# Side-chain swaps in a minibinder against a bacterial ABM domain-containing protein

The target was a bacterial ABM domain-containing protein, possibly a single domain of it: MIWMEFIKVQTSRANVAAMLKAFVLECKQYKGLLDAKVFVHTIVEDCSLCLLWKTDKAEPLGSNLGLHLSNTLKKYGLVDHSVWVEKEEIGEKLS

The starting binder was: SEEIEEVLRAAKRLLRALDRYFNEGADIKEVVDAAKELMEILEKYEKKSPFYREIRRLLKRLMREKDFEGLRLVANFLKSFLEFRREEERRRQ

A model of the two together, with the target as the first chain:
């Protein structure tokens, strides 16, 4: 199953994005994690971390890693943590 | 792991030095010495950890810029993440 979690941090602290970019380099050590990317907002100083997973099932509240990161980041700003599941294709089954 | 414990101890030393500097009027030398130690330890392990290398580079820049709030932010993040990794190791893969 493919799913992702999105962790947005609203903060005026420029170093948060730099920390998350460094953390992305560690992410390839996590089983089932396909990718991790940091995004910055085009206008305000918000940044986001996207974690893309392939595991047996999605974690509805977030991975253990994502929950830990979200909790840690709350010390630095307002955090929004959401989980998304890949939508299955309708009408066709490929083998 | 020995790596996690060594880095974690150095990060905690830096955080204590920063707390004393900000809240107790302690000498900035304690912060400088603790930051230097942490960066040396990160360098020791950075060949196998691009994360440690980038954290060390960030710490070095923040020290050069005298951004001690930024230094505290990064040290706290490093501490929190390593505590998470330590707990994962305890659960036995």
């Amino acid at each position: 199953m493919i799913w992702m979690e999105f962790i947005k941090v609203q903060t005026s602290r420029a170093n948060v994005a730099a920390m998350l970019k460094a953390f992305v380099l560690e992410c390839k050590q996590y089983k089932g994690l396909l990718d991790a990317k940091v995004f910055v907002h085009t206008i305000v100083e918000d940044c986001s971390l996207c974690l893309l997973w392939k595991t047996d099932k999605a974690e509805p509240l977030g991975s253990n890693l994502g929950l830990h990161l979200s909790n840690t980041l709350k010390k630095y700003g307002l955090v929004d943590h959401s989980v998304w599941v890949e939508k299955e294709e309708i009408g066709e089954k490929l083998s | 792991s020995e790596e996690i414990e060594e880095v974690l101890r150095a990060a905690k030393r830096l955080l204590r030095a920063l707390d004393r500097y900000f809240n107790e009027g302690a000498d900035i030398k304690e912060v400088v010495d603790a930051a230097k130690e942490l960066m040396e330890i990160l360098e020791k392990y950075e060949k196998k950890s691009p994360f440690y290398r980038e954290i060390r580079r960030l710490l070095k820049r923040l020290m050069r810029e005298k951004d001690f709030e930024g230094l505290r932010l990064v040290a706290n993040f490093l501490k929190s993440f390593l505590e998470f990794r330590r707990e994962e190791e305890r659960r036995r893969q």

All structures and effects on binding reported here were computed, not measured in a laboratory.

1. The summary for lysine 29 to glutamine, glutamate 40 to lysine and proline 50 to alanine was a predicted neutral change. The first two positions, in helix 2, made no steady contact, and in helix 3 alanine rested against target Leu25 as proline had. The starting binder remained the current lead.

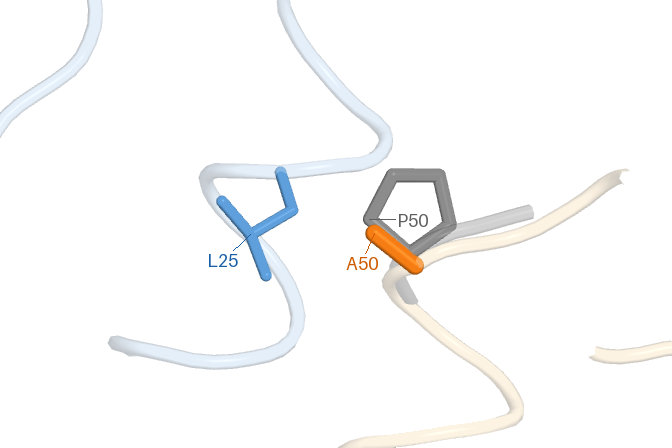
Proline 50 to alanine beside target Leu25, with the old side chain gray, the new one orange and target residues blue. Each close-up shows one of several predicted models, with close polar atoms joined by dashes; the text goes by what most predictions agree on, which may be fewer bonds.

2. Aspartate 67 to leucine, serine 80 to histidine and glutamate 88 to phenylalanine, applied together, yielded a far looser predicted binder, which was discarded. Loop residue Asp67 had hydrogen-bonded to target Asn15, and Ser80 in helix 4 to target His68 and Thr72. The new complex could not be modelled reliably, leaving the cause uncertain.

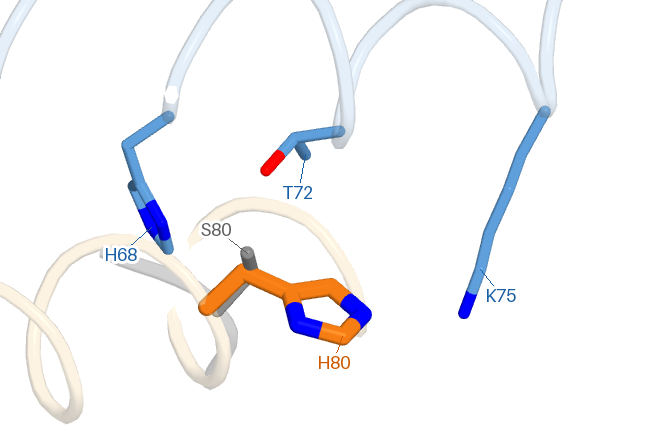
Serine 80 to histidine, with target His68, Thr72 and Lys75.

3. When phenylalanine 51 to tyrosine, serine 80 to proline and glutamate 88 to glutamine were introduced, predicted binding was greatly weakened, and the lead stood. Tyr51 in helix 3 still met target Ala22, Phe23 and Glu26, and Gln88 lay against target Tyr30. Proline, which strains helices, lost serine's hydrogen bonds and was the likeliest cause.

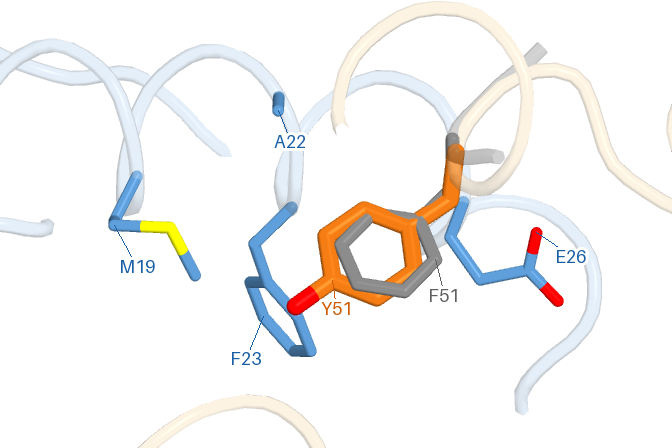
Phenylalanine 51 to tyrosine, with target Ala22, Phe23 and Glu26.

4. The binder was modified through glutamate 2 to lysine, and its predicted affinity held steady. Neither residue engaged the target from this helix 1 position, and the swap was not kept.

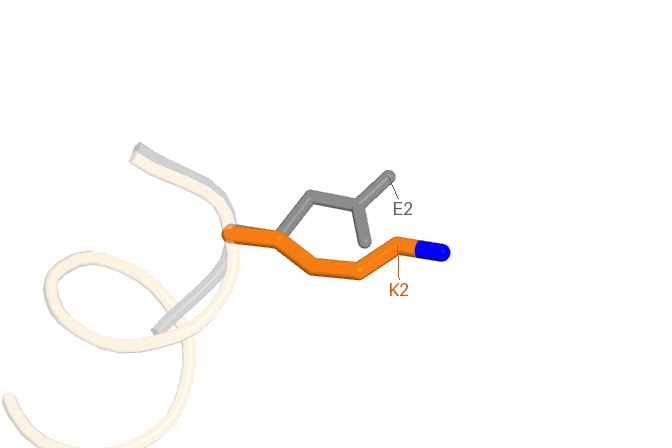
Glutamate 2 to lysine, with no target residue near enough to draw.

5. Arginine 61 to tyrosine, leucine 62 to arginine and phenylalanine 84 to glycine amounted to a large predicted setback and were dropped. No dependable complex emerged. The first two residues, in helix 3, had only grazed target Asn15, whereas Phe84 in helix 4 had nestled among target Tyr30, Asn64, Leu65 and His68, so losing its ring probably mattered most.

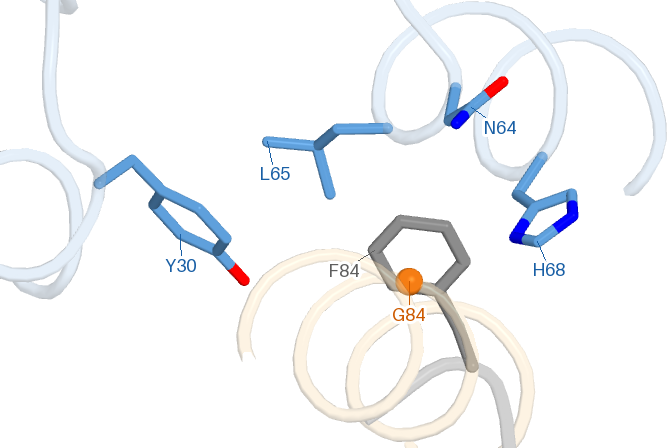
Phenylalanine 84 to glycine, with target Tyr30, Asn64, Leu65 and His68.

6. Serine 80 to leucine and phenylalanine 84 to valine yielded a looser predicted binder, leaving the lead unchanged. Leucine traded hydrogen bonds for packing against target His68 and Leu69. The smaller valine reached target Tyr30 and Leu65 but no longer Asn64 or His68. Either loss could have been responsible.

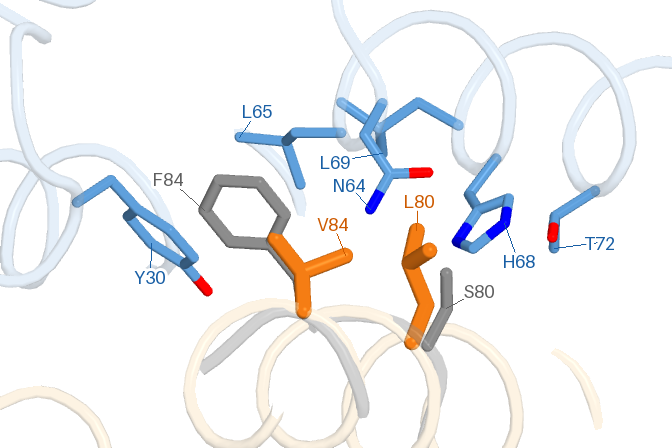
Serine 80 to leucine and phenylalanine 84 to valine near target Tyr30, Leu65, His68 and Leu69, with the old binder laid onto the new pose.

7. When aspartate 67 to arginine and glutamate 88 to aspartate were introduced, predicted binding was weakened, and neither was retained. Arginine lost the hydrogen bond to target Asn15 and merely brushed target Ala14, perhaps disfavored by the target's positive Arg13 nearby. Residue 88 stayed in marginal contact with target Tyr30.

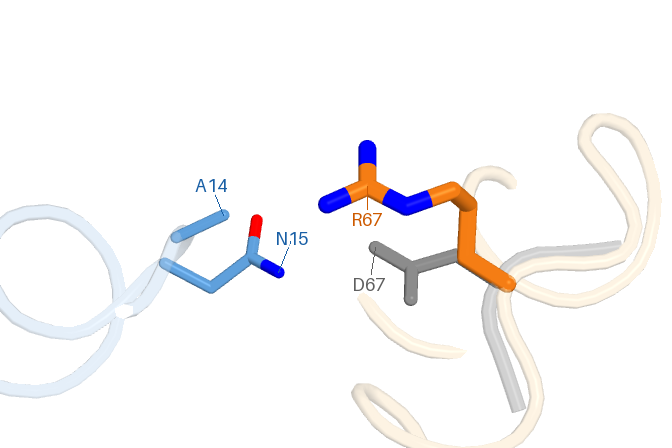
Aspartate 67 to arginine, with target Ala14 and Asn15.

8. Through phenylalanine 81 to tryptophan, predicted affinity rose, and this design became the current lead. The larger ring in helix 4 kept its contacts with target Phe23, Glu26 and Tyr30, extended to target Leu65 and hydrogen-bonded to Glu26. An indole, offering both a broad surface and an NH donor, apparently suited this hydrophobic patch with an acidic edge.

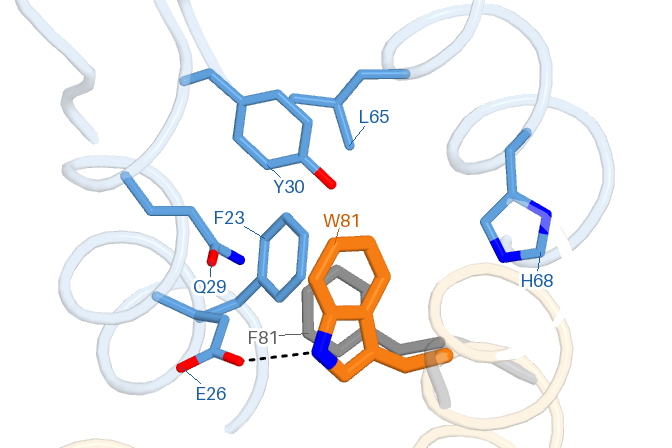
Phenylalanine 81 to tryptophan, with target Phe23, Glu26, Tyr30 and Leu65.

9. The summary for valine 7 to alanine, proline 50 to alanine and leucine 71 to isoleucine was a predicted setback, so the lead stood. Ala50 again met target Leu25, while positions 7 and 71, in helices 1 and 4, made no steady contact. Binder Leu58 lost target Met19, and Ser80 its bond to target Thr72, possibly because the binder's own packing had shifted.

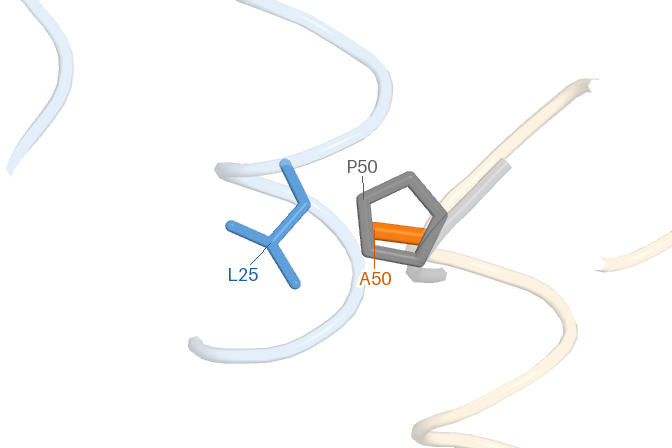
Proline 50 to alanine, with target Leu25.

10. Glutamate 54 to methionine and phenylalanine 84 to alanine, applied to the lead, yielded a far looser predicted binder and were rejected. Glu54 in helix 3 had rested on target Ala22, and Phe84 on target Asn64, Leu65 and His68. The new pose was unreliable, but the result echoed the earlier designs that shrank residue 84.

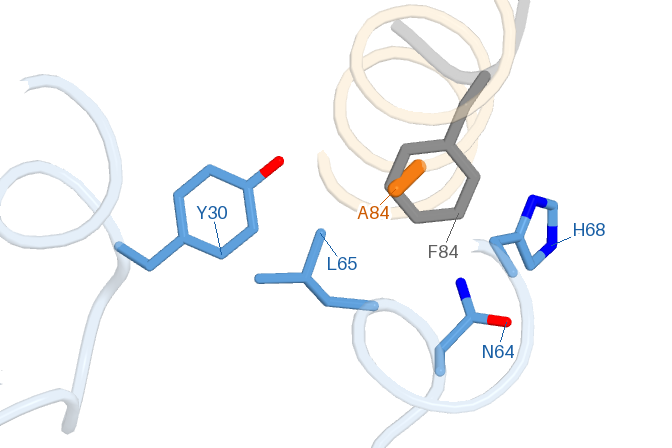
Phenylalanine 84 to alanine, with target Asn64, Leu65 and His68.

11. When isoleucine 55 to threonine and asparagine 76 to aspartate were introduced, predicted binding improved, and both were carried forward. Threonine in helix 3 largely withdrew from target Ala22. In helix 4, where asparagine had only skimmed target Tyr76, aspartate hydrogen-bonded to it and formed a salt bridge with target Lys75. This pairing plausibly explained the gain, although neither swap was tested alone.

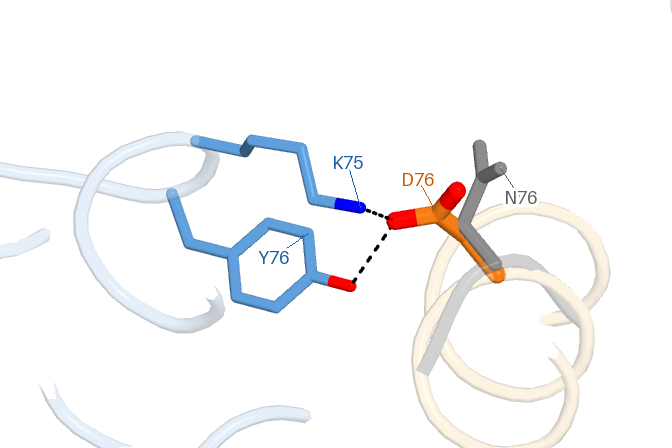
Asparagine 76 to aspartate, with target Lys75 and Tyr76.

12. With glutamate 54 to asparagine, leucine 62 to tyrosine and phenylalanine 84 to arginine, predicted affinity fell sharply, and the lead was kept. The new residues hydrogen-bonded to the target's Ala22 backbone, Asn15 and Tyr30, respectively. However, residue 54 lost target Leu25, residue 84 lost target Leu65, and Trp81 lost its bond to target Glu26. New polar bonds apparently could not make up for these losses.

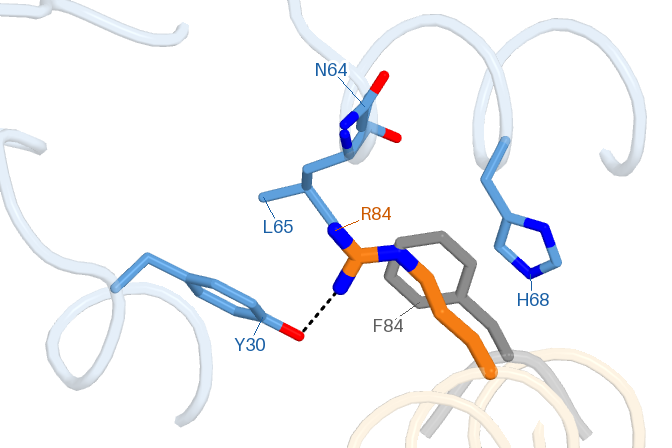
Phenylalanine 84 to arginine, with target Tyr30, Leu65 and His68.

13. Phenylalanine 51 to tryptophan amounted to a neutral change in predicted binding and was not adopted. The bigger ring covered the same target residues, Ala22, Phe23 and Glu26, suggesting that extra bulk was tolerated but found nothing more to grip.

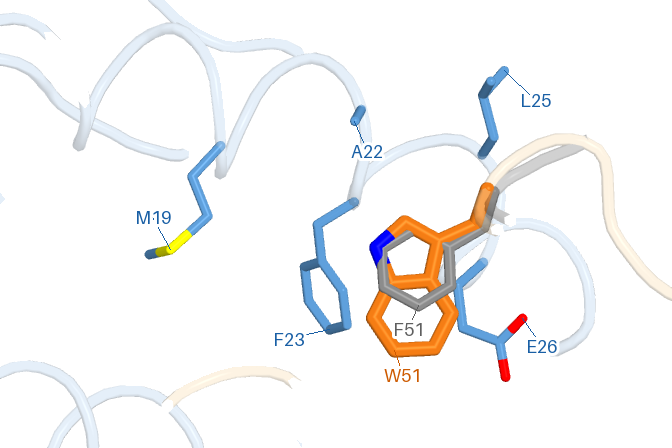
Phenylalanine 51 to tryptophan, with target Ala22, Phe23 and Glu26.

14. Leucine 62 to serine, serine 80 to asparagine and tryptophan 81 to asparagine yielded a looser predicted binder, which was set aside. Residue 62 lost its faint contact with target Asn15, and residue 80 its hydrogen bond to target Lys75. Asn81 retained only target Phe23, giving up Glu26, Tyr30 and Leu65, probably the costliest change.

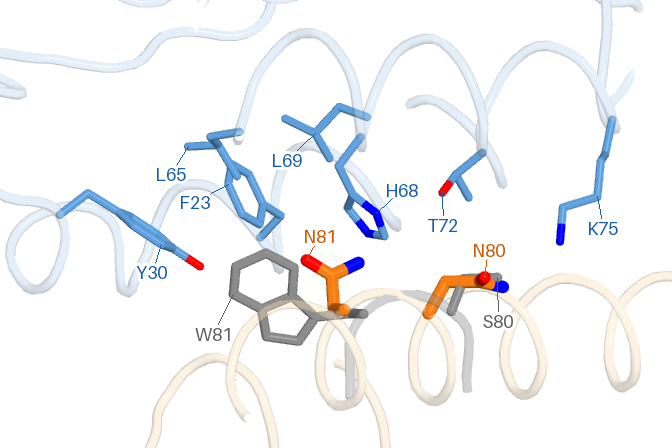
Serine 80 and tryptophan 81 each to asparagine, with target Phe23, Tyr30, Leu65 and Lys75.

15. When aspartate 67 to glutamate, arginine 85 to tyrosine and arginine 91 to proline were introduced, predicted binding was greatly weakened, and the lead stood. Glu67 preserved the bond to target Asn15, but Tyr85 in helix 4 forfeited arginine's salt bridge with target Glu26, and Trp81's bond to Glu26 also vanished. Pro91 made no steady contact but may have disturbed the helix end.

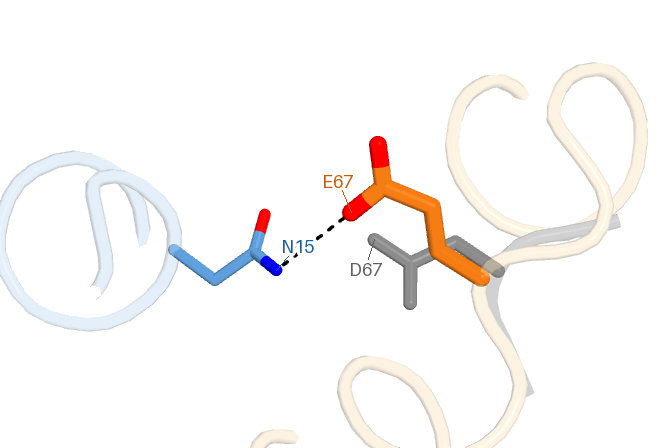
Aspartate 67 to glutamate, with target Asn15.

16. Through phenylalanine 51 to tyrosine, glutamate 69 to aspartate and arginine 72 to histidine, predicted affinity rose, giving a new lead. Tyr51 kept phenylalanine's partners. In helix 4, residue 69 lost a backbone hydrogen bond to target Arg13, which both Asp69 and His72 only grazed. Binder Phe77 gained target Leu73 and Tyr76, but the swapped residues' own contacts did not explain the improvement.

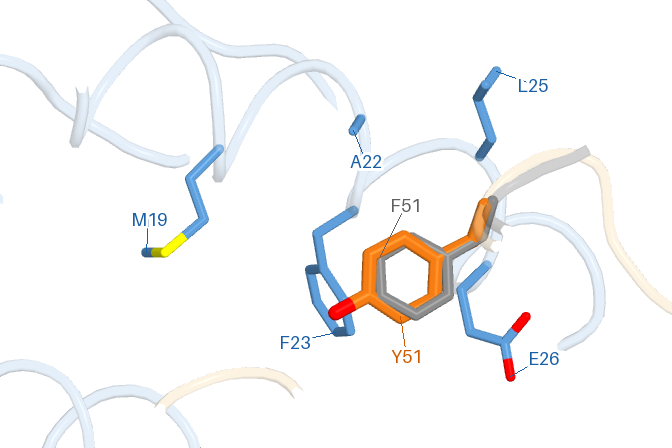
Phenylalanine 51 to tyrosine, with target Ala22, Phe23 and Glu26.

17. The summary for leucine 73 to arginine and glutamate 88 to methionine was a predicted setback, and both were dropped. In helix 4, Arg73 hydrogen-bonded to target Asn15 but abandoned leucine's packing on target Val16 and Met19 and brought positive charge near target Arg13. Met88 lost the hydrogen bond that Glu88 had by then formed with target Tyr30. Both swaps may have contributed.

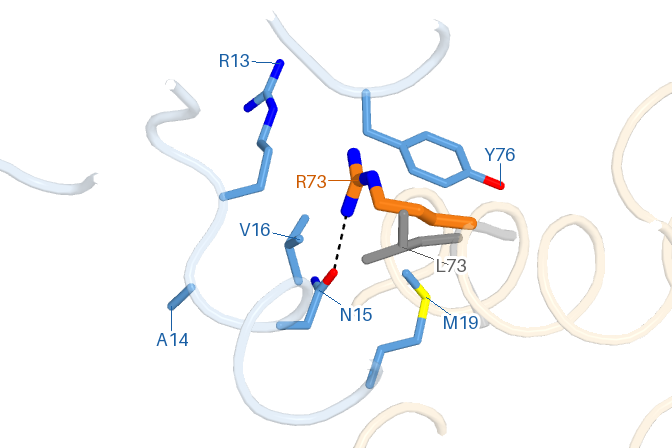
Leucine 73 to arginine, with target Arg13, Asn15, Val16 and Met19.

18. Proline 50 to alanine and serine 80 to histidine yielded a binder predicted to match the current lead, which was retained. Ala50 still touched target Leu25. His80 kept the backbone bond to target His68 and lay against target Thr72 and Lys75, perhaps offsetting the lost bonds from Ser80 and Asp76 to Lys75. This tolerance suggested that histidine alone had not caused the setback in design 2.

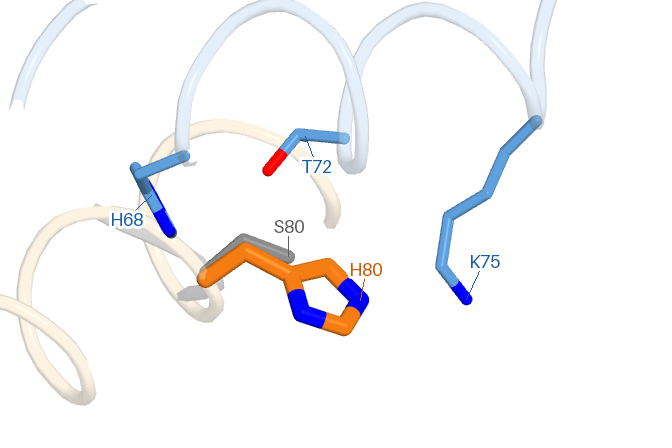
Serine 80 to histidine, with target His68, Thr72 and Lys75.

Design 16 was the best overall, with a confidently modelled interface and far better predicted binding than the start. It carried Tyr51, Thr55, Asp69, His72, Asp76 and Trp81.

Its sequence was: SEEIEEVLRAAKRLLRALDRYFNEGADIKEVVDAAKELMEILEKYEKKSPYYRETRRLLKRLMREKDFDGLHLVADFLKSWLEFRREEERRRQ

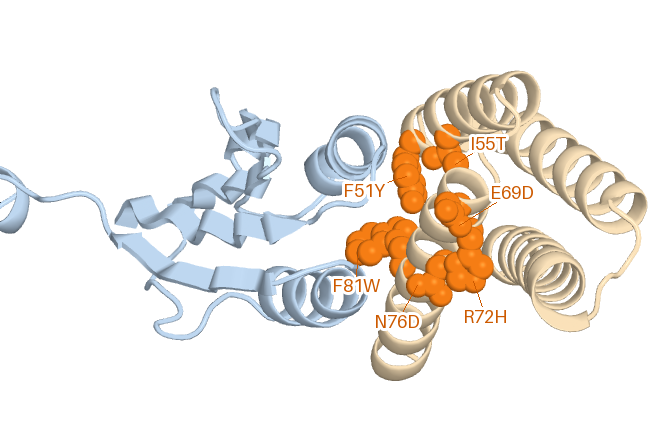
The final complex, with the target pale blue, the binder pale orange and side chains that differ from the start as orange spheres.

The predictions favored a hydrophobic face on helix 4: leucine at 73 against target Val16 and Met19, tryptophan at 81 between target Phe23 and Tyr30, and phenylalanine at 84 against target Leu65 and His68. Binder Val74 and Phe77, never swapped, also covered target Met19, with Phe77 reaching Phe23 and Leu69. Helix 3 contributed Leu58 and an aromatic ring at 51.

Around this core, the predictions favored aspartate at 67 for target Asn15, aspartate at 76 for target Lys75 and Tyr76, arginine at 85 for target Glu26, and glutamate at 88 for target Tyr30. Position 80 accepted serine or histidine. Judging from combined swaps, the changes to avoid were smaller or charged residues at 84, a small polar residue at 81, arginine near target Arg13, and proline in helix 4.